The target was a PDZ domain-containing protein from an unclassified Colwellia.

Target sequence: MQYRKKLVILLFVLFSVNSFAGDKKIKIGVTWDYTASGFFSPEVDELIVNKVIANSPAEKAGLKVGDKVLSLEGCNIPGCPASKVKGYLKSDSGTELHLVIENNKGVVENLMITVG

Starting minibinder sequence: SRAALRRLVEVLRREGVDSPATRRFIRSVEAGLPPFDDPDAVTRYAERVLRRHPSPALYAAFAEAFARQRFRMQ

Predicted complex (target, then binder):
Amino acid sequence: MQYRKKLVILLFVLFSVNSFAGDKKIKIGVTWDYTASGFFSPEVDELIVNKVIANSPAEKAGLKVGDKVLSLEGCNIPGCPASKVKGYLKSDSGTELHLVIENNKGVVENLMITVG
Amino acid sequence: SRAALRRLVEVLRREGVDSPATRRFIRSVEAGLPPFDDPDAVTRYAERVLRRHPSPALYAAFAEAFARQRFRMQ
């Protein structure tokens, strides 16, 4: 009887710790490769998906490795300031990021990532 | 390019540019590693150096080295 009560308390503590420890969410889930031109006001020339994390907002939106971003929030690439691209990719949870991408077959697609 | 980055290192040394940031930059270039992980870092470094060391040779070497750069970002 005494050990069962202690076991329940221990499991409750472990369950509570697991609930809090697992709350860091993946915001987008992409490793980006990109090129930029200029050193006083850098502009993005190319933004390409290098890696997509499983079960991430990016995967759910249909983003795939090798996809080339042509527009991010209406900011065209090439030409979008690097500071704007960085700011969009750091958007708050719940933000709907609108992308136009070209896949590795040259097909243009409109995608939406809901930031986690 | 790597060659343009090495030329920038040579100009930095020749003109006596020395700082913790410059030593880190030189180590990365000599190791064949990307010296910066975002274009804003490139801009901040270049502006700091050129403000303290206004040199046509440094300006030209920076412009050549960072005309186009590749980055990886998460």

All structures and outcomes described here were computed, and none was measured experimentally.

## Step 1: position 37

In the model, D to I at binder position 37 left binding no better or worse. The loop aspartate had only grazed target Y34, and isoleucine merely brushed target F12. Binder D38 lost its salt bridge to target K86, and binder P39 its contact with target A82, at no apparent cost. The starting design remained the template, the best design so far.

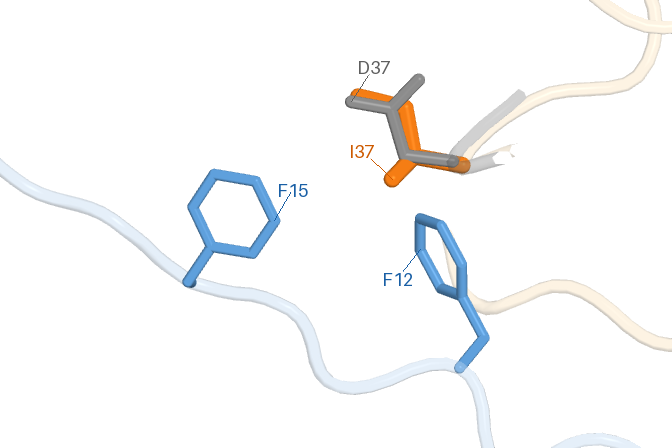
D to I at position 37 near target F12 and F15, with the old binder laid onto the new pose, the old side chain gray, the new one orange and target residues blue. Dashes in these pictures mark polar contacts in a single prediction; the text follows the consensus of the predictions, so the two can differ.

## Step 2: positions 68 and 70

Predicted affinity after R to K at both positions 68 and 70 stood level with the template's. In the loop, K68 gave up arginine's salt bridge to target D45, while on the binder's strand K70 still lay against target T35. That salt bridge seemed dispensable, but neither mutation was kept.

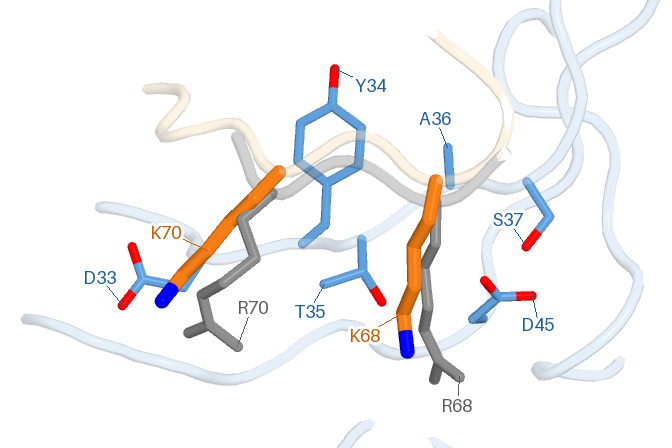
R to K at positions 68 and 70, with target D33, Y34, T35, A36, S37 and D45.

## Step 3: positions 70 and 72

R to F at position 70, with R to E at position 72, was predicted to reduce binding. These strand arginines had rested on target T35 and T31, with R72 also bridging to target D33. The variant could not be placed reliably, so repulsion between E72 and D33 was only a plausible explanation.

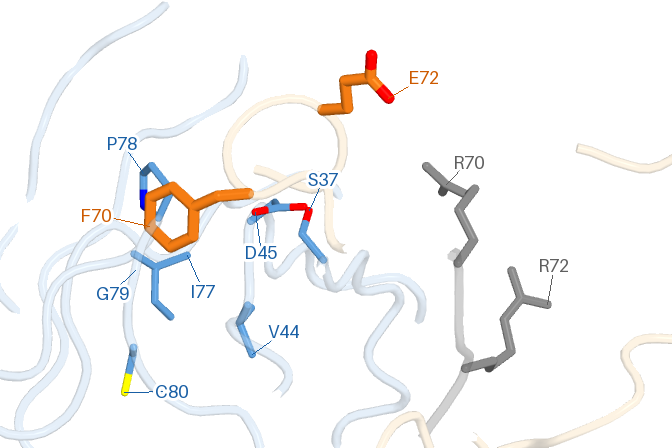
R to F at position 70 and R to E at position 72, laid onto the earlier pose, with target S37, V44, D45 and I77 to C80.

## Step 4: positions 70 and 71

R to Q at position 70 and F to L at position 71 appeared to leave the modelled binder worse at binding. F71 had paired its backbone with target Y34 and leaned on that residue. Leucine may have replaced the ring poorly, but the pose was uncertain and either mutation could have been responsible.

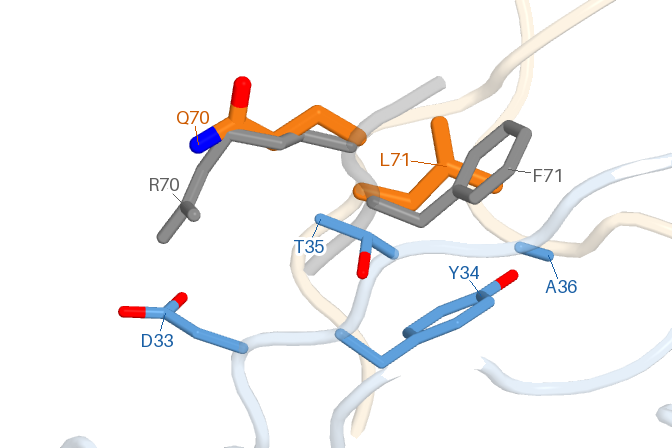
R to Q at position 70 and F to L at position 71, with target D33 to A36.

## Step 5: position 38

Computed affinity after D to W at position 38 fell below the template's. The loop aspartate had formed a salt bridge with target K86, and the variant found no dependable placement. Since step 1 had lost that bridge harmlessly, tryptophan's bulk was perhaps the greater problem.

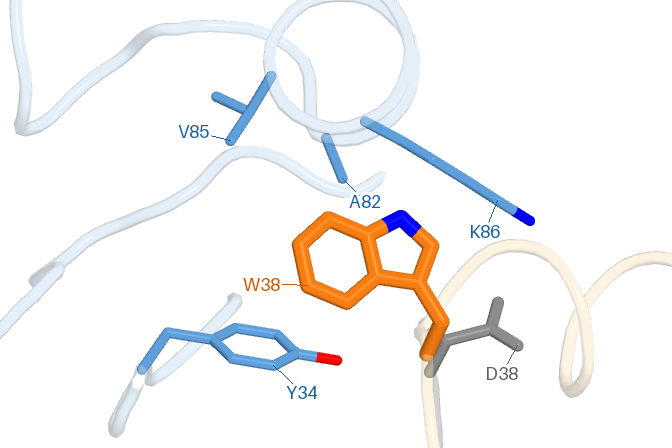
D to W at position 38, with target Y34, A82, V85 and K86.

## Step 6: position 40

For D to Q at position 40, the prediction was essentially unchanged binding. This residue in the binder's third helix traded a salt bridge with target K86 for contact with target S83. Its charge seemed optional, and the template stayed.

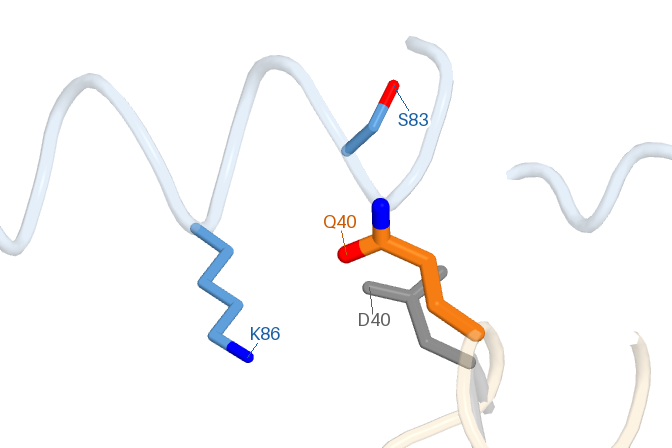
D to Q at position 40, with target S83 and K86.

## Step 7: positions 70 and 73

In the model, R to M at position 70 and M to H at position 73 made a poorer binder. M73 had hydrogen-bonded to the backbone of target W32 and nestled against W32 and Y34. Polar histidine might suit that aromatic surface less well, though the pose was unreliable and the arginine beside target T35 had also gone.

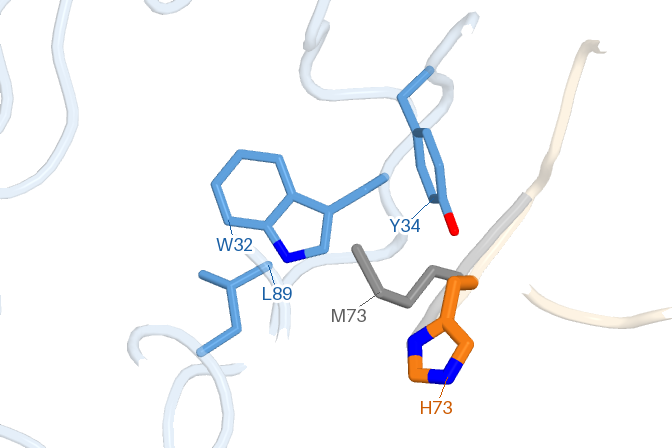
M to H at position 73, with target W32, Y34 and L89.

## Step 8: positions 50 and 68

Predicted affinity after L to F at position 50 and R to K at position 68 stood far above the template's. On the third helix, L50 had scarcely reached target F39 and F40, whereas F50 settled against F40. Binder V42 and A46 also gained contacts with target F39 and F40, respectively. K68 exchanged the salt bridge to target D45 for contact with T35.

Fuller burial of the target's phenylalanine loop was a likely explanation, although neither mutation was tested alone. Both entered the template.

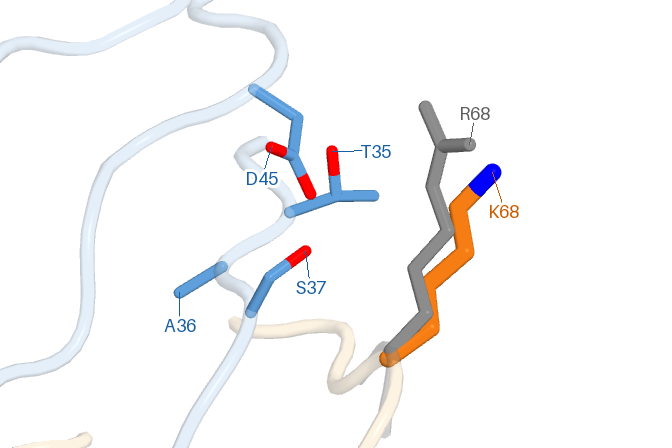
R to K at position 68, with target T35, A36, S37 and D45.

## Step 9: position 28

S to N at position 28 was predicted to do nothing much to binding. Neither residue, on the binder's second helix, made lasting contact with the target, and the mutation was dropped.

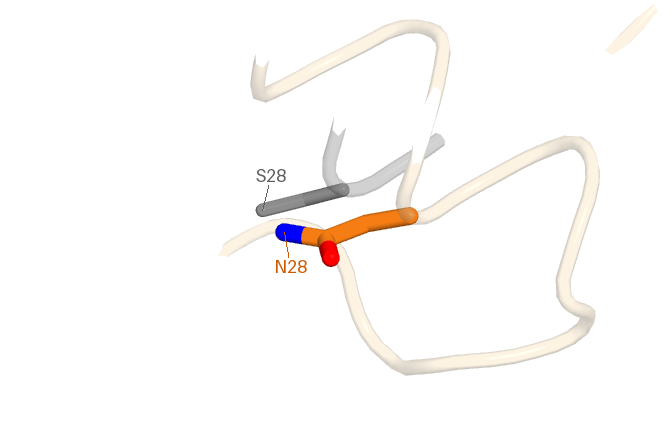
S to N at position 28, with no target residue close enough to draw.

## Step 10: position 59

Y to W at position 59 left the modelled binder about as good as before. From the fourth helix, both rings lay against target F39 and F40, so the larger one apparently added little. Tyrosine stayed.

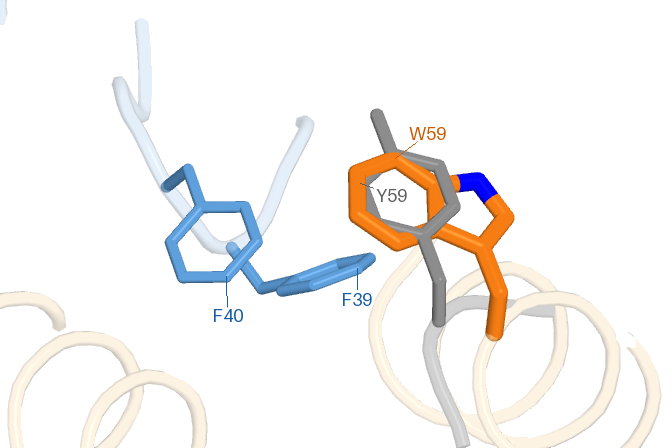
Y to W at position 59, with target F39 and F40.

## Step 11: positions 46 and 74

Computed affinity after A to F at position 46 and Q to T at position 74 dropped far below the template's. Terminal T74 still touched target T31, and F46 still met target F39 and F40, but binder T43, E47 and F50 all lost contact with F40. The large ring may have crowded its helical neighbours off the target, though it was not tested separately.

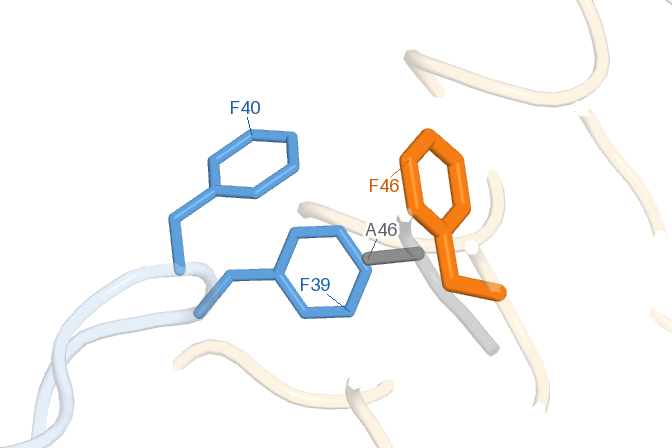
A to F at position 46, with target F39 and F40.

## Step 12: position 71

F to Y at position 71 was predicted to enhance binding. Tyrosine preserved the backbone pairing and side-chain contact with target Y34 and also reached target A36, as did binder P39. Binder Q69 lost a hydrogen bond to target G38. No new hydrogen bond appeared for the hydroxyl, so the gain may have come from a snugger fit. Y71 joined the template.

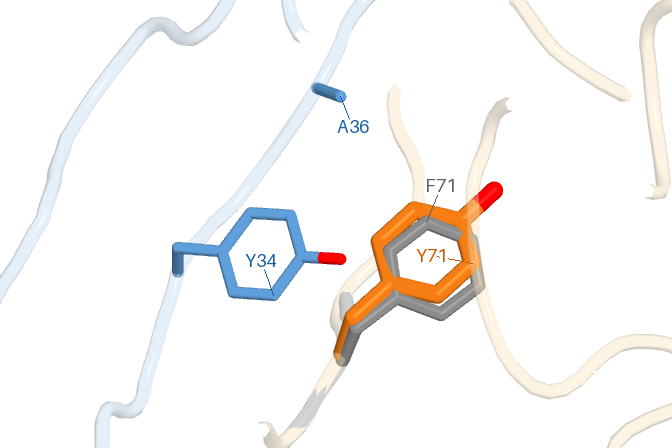
F to Y at position 71, with target Y34 and A36.

## Step 13: position 39

In the model, P to E at position 39 made a better binder. Proline, on the third helix, had touched target Y34, A36, P42 and A82. Glutamate kept all but A36, and added a hydrogen bond to Y34 and a salt bridge to target K86. Its carbon chain probably covered similar surface while the carboxylate found polar partners.

Elsewhere, binder F50 reached target F39, and binder K68 hydrogen-bonded through its backbone to target A36 and S37, while binder F66 and A67 lost contacts. E39 was carried forward.

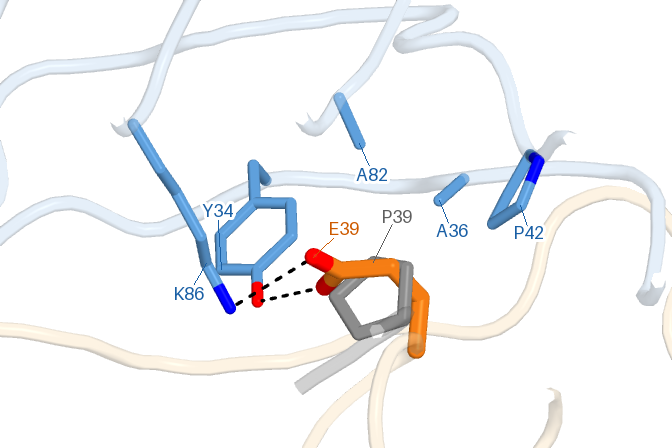
P to E at position 39, with target Y34, A36, P42, A82 and K86.

## Step 14: position 72

Predicted affinity after R to I at position 72 stood far below the template's. Arginine had lain on target T31 and bridged to D33, whereas isoleucine set a nonpolar group against that acid. Binder R70 took over the bridge, evidently without compensating, and the latest F50 and K68 contacts vanished. Together with step 3, this suggested that position 72 needed its positive charge.

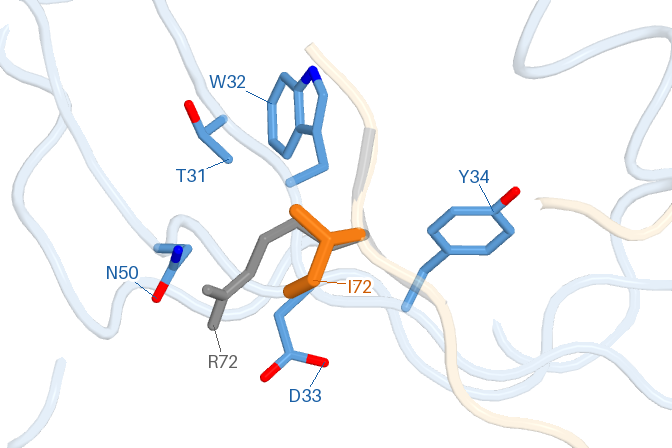
R to I at position 72, with target T31, W32, D33, Y34 and N50.

## Step 15: positions 59 and 71

Y to F at both positions 59 and 71 was predicted to reduce binding. F59 touched target F40 as well as F39, but F71 no longer reached target A36. Binder F50 left target F39, and binder K68 lost its backbone hydrogen bonds. Step 12 pointed to position 71 as the likelier cause.

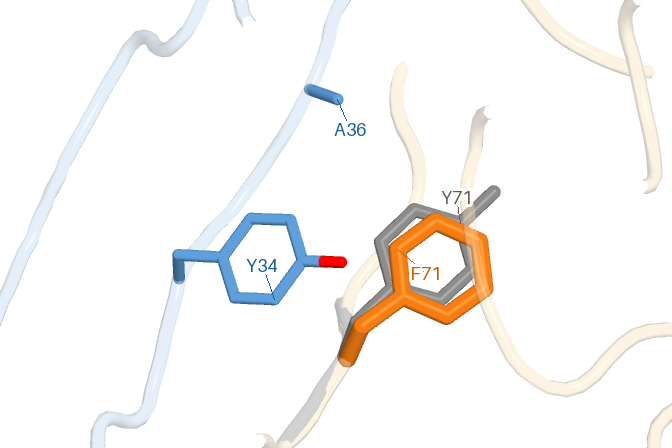
Y to F at position 71, with target Y34 and A36.

## Step 16: positions 40 and 59

D to V at position 40 and Y to F at position 59 left modelled binding about the same. Valine only skimmed target K86, giving up the salt bridge, while F59 met target F39 and F40. The same F50 and K68 contacts disappeared as in step 15, so their loss alone probably did not explain that decline. The template was retained.

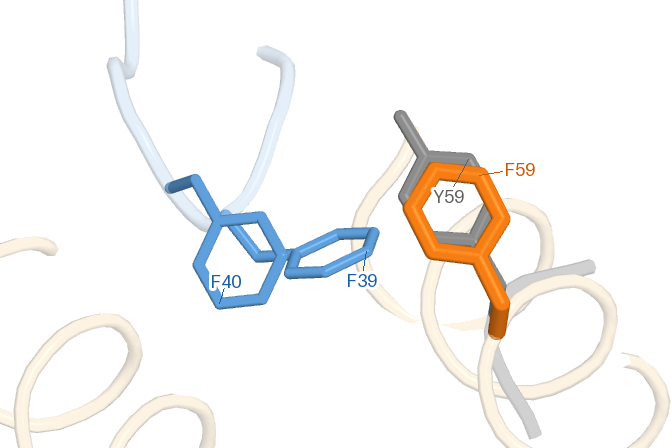
Y to F at position 59, with target F39 and F40.

## What the target wanted

The best design came from step 13 and carried E39, F50, K68 and Y71. It had a confidently modelled interface and was predicted to bind far better than the start.

Final sequence: SRAALRRLVEVLRREGVDSPATRRFIRSVEAGLPPFDDEDAVTRYAERVFRRHPSPALYAAFAEAFAKQRYRMQ

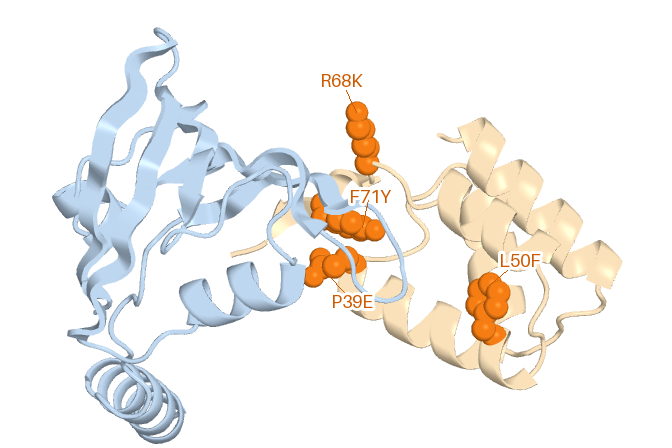
The final complex, with the target pale blue, the binder pale orange and side chains differing from the start as orange spheres.

The predictions favored a binder strand paired along target W32 to A36, with tyrosine at 71 against Y34 and A36, arginine at 72 opposite D33, and methionine at 73 against W32 and Y34. Around target F39 and F40, they favored a largely nonpolar cradle of binder V42, T43, A46, F50 and F62, with any of the aromatic residues tried at 59. Glutamate at binder position 39 suited target Y34 and K86, whereas the salt bridges from binder positions 40 and 68 appeared expendable.

They argued against tryptophan at 38 and loss of the positive charge at 72. Less certainly, because these came in paired mutations, they disfavored bulk at 46, leucine at 71, histidine at 73 and uncharged residues at 70.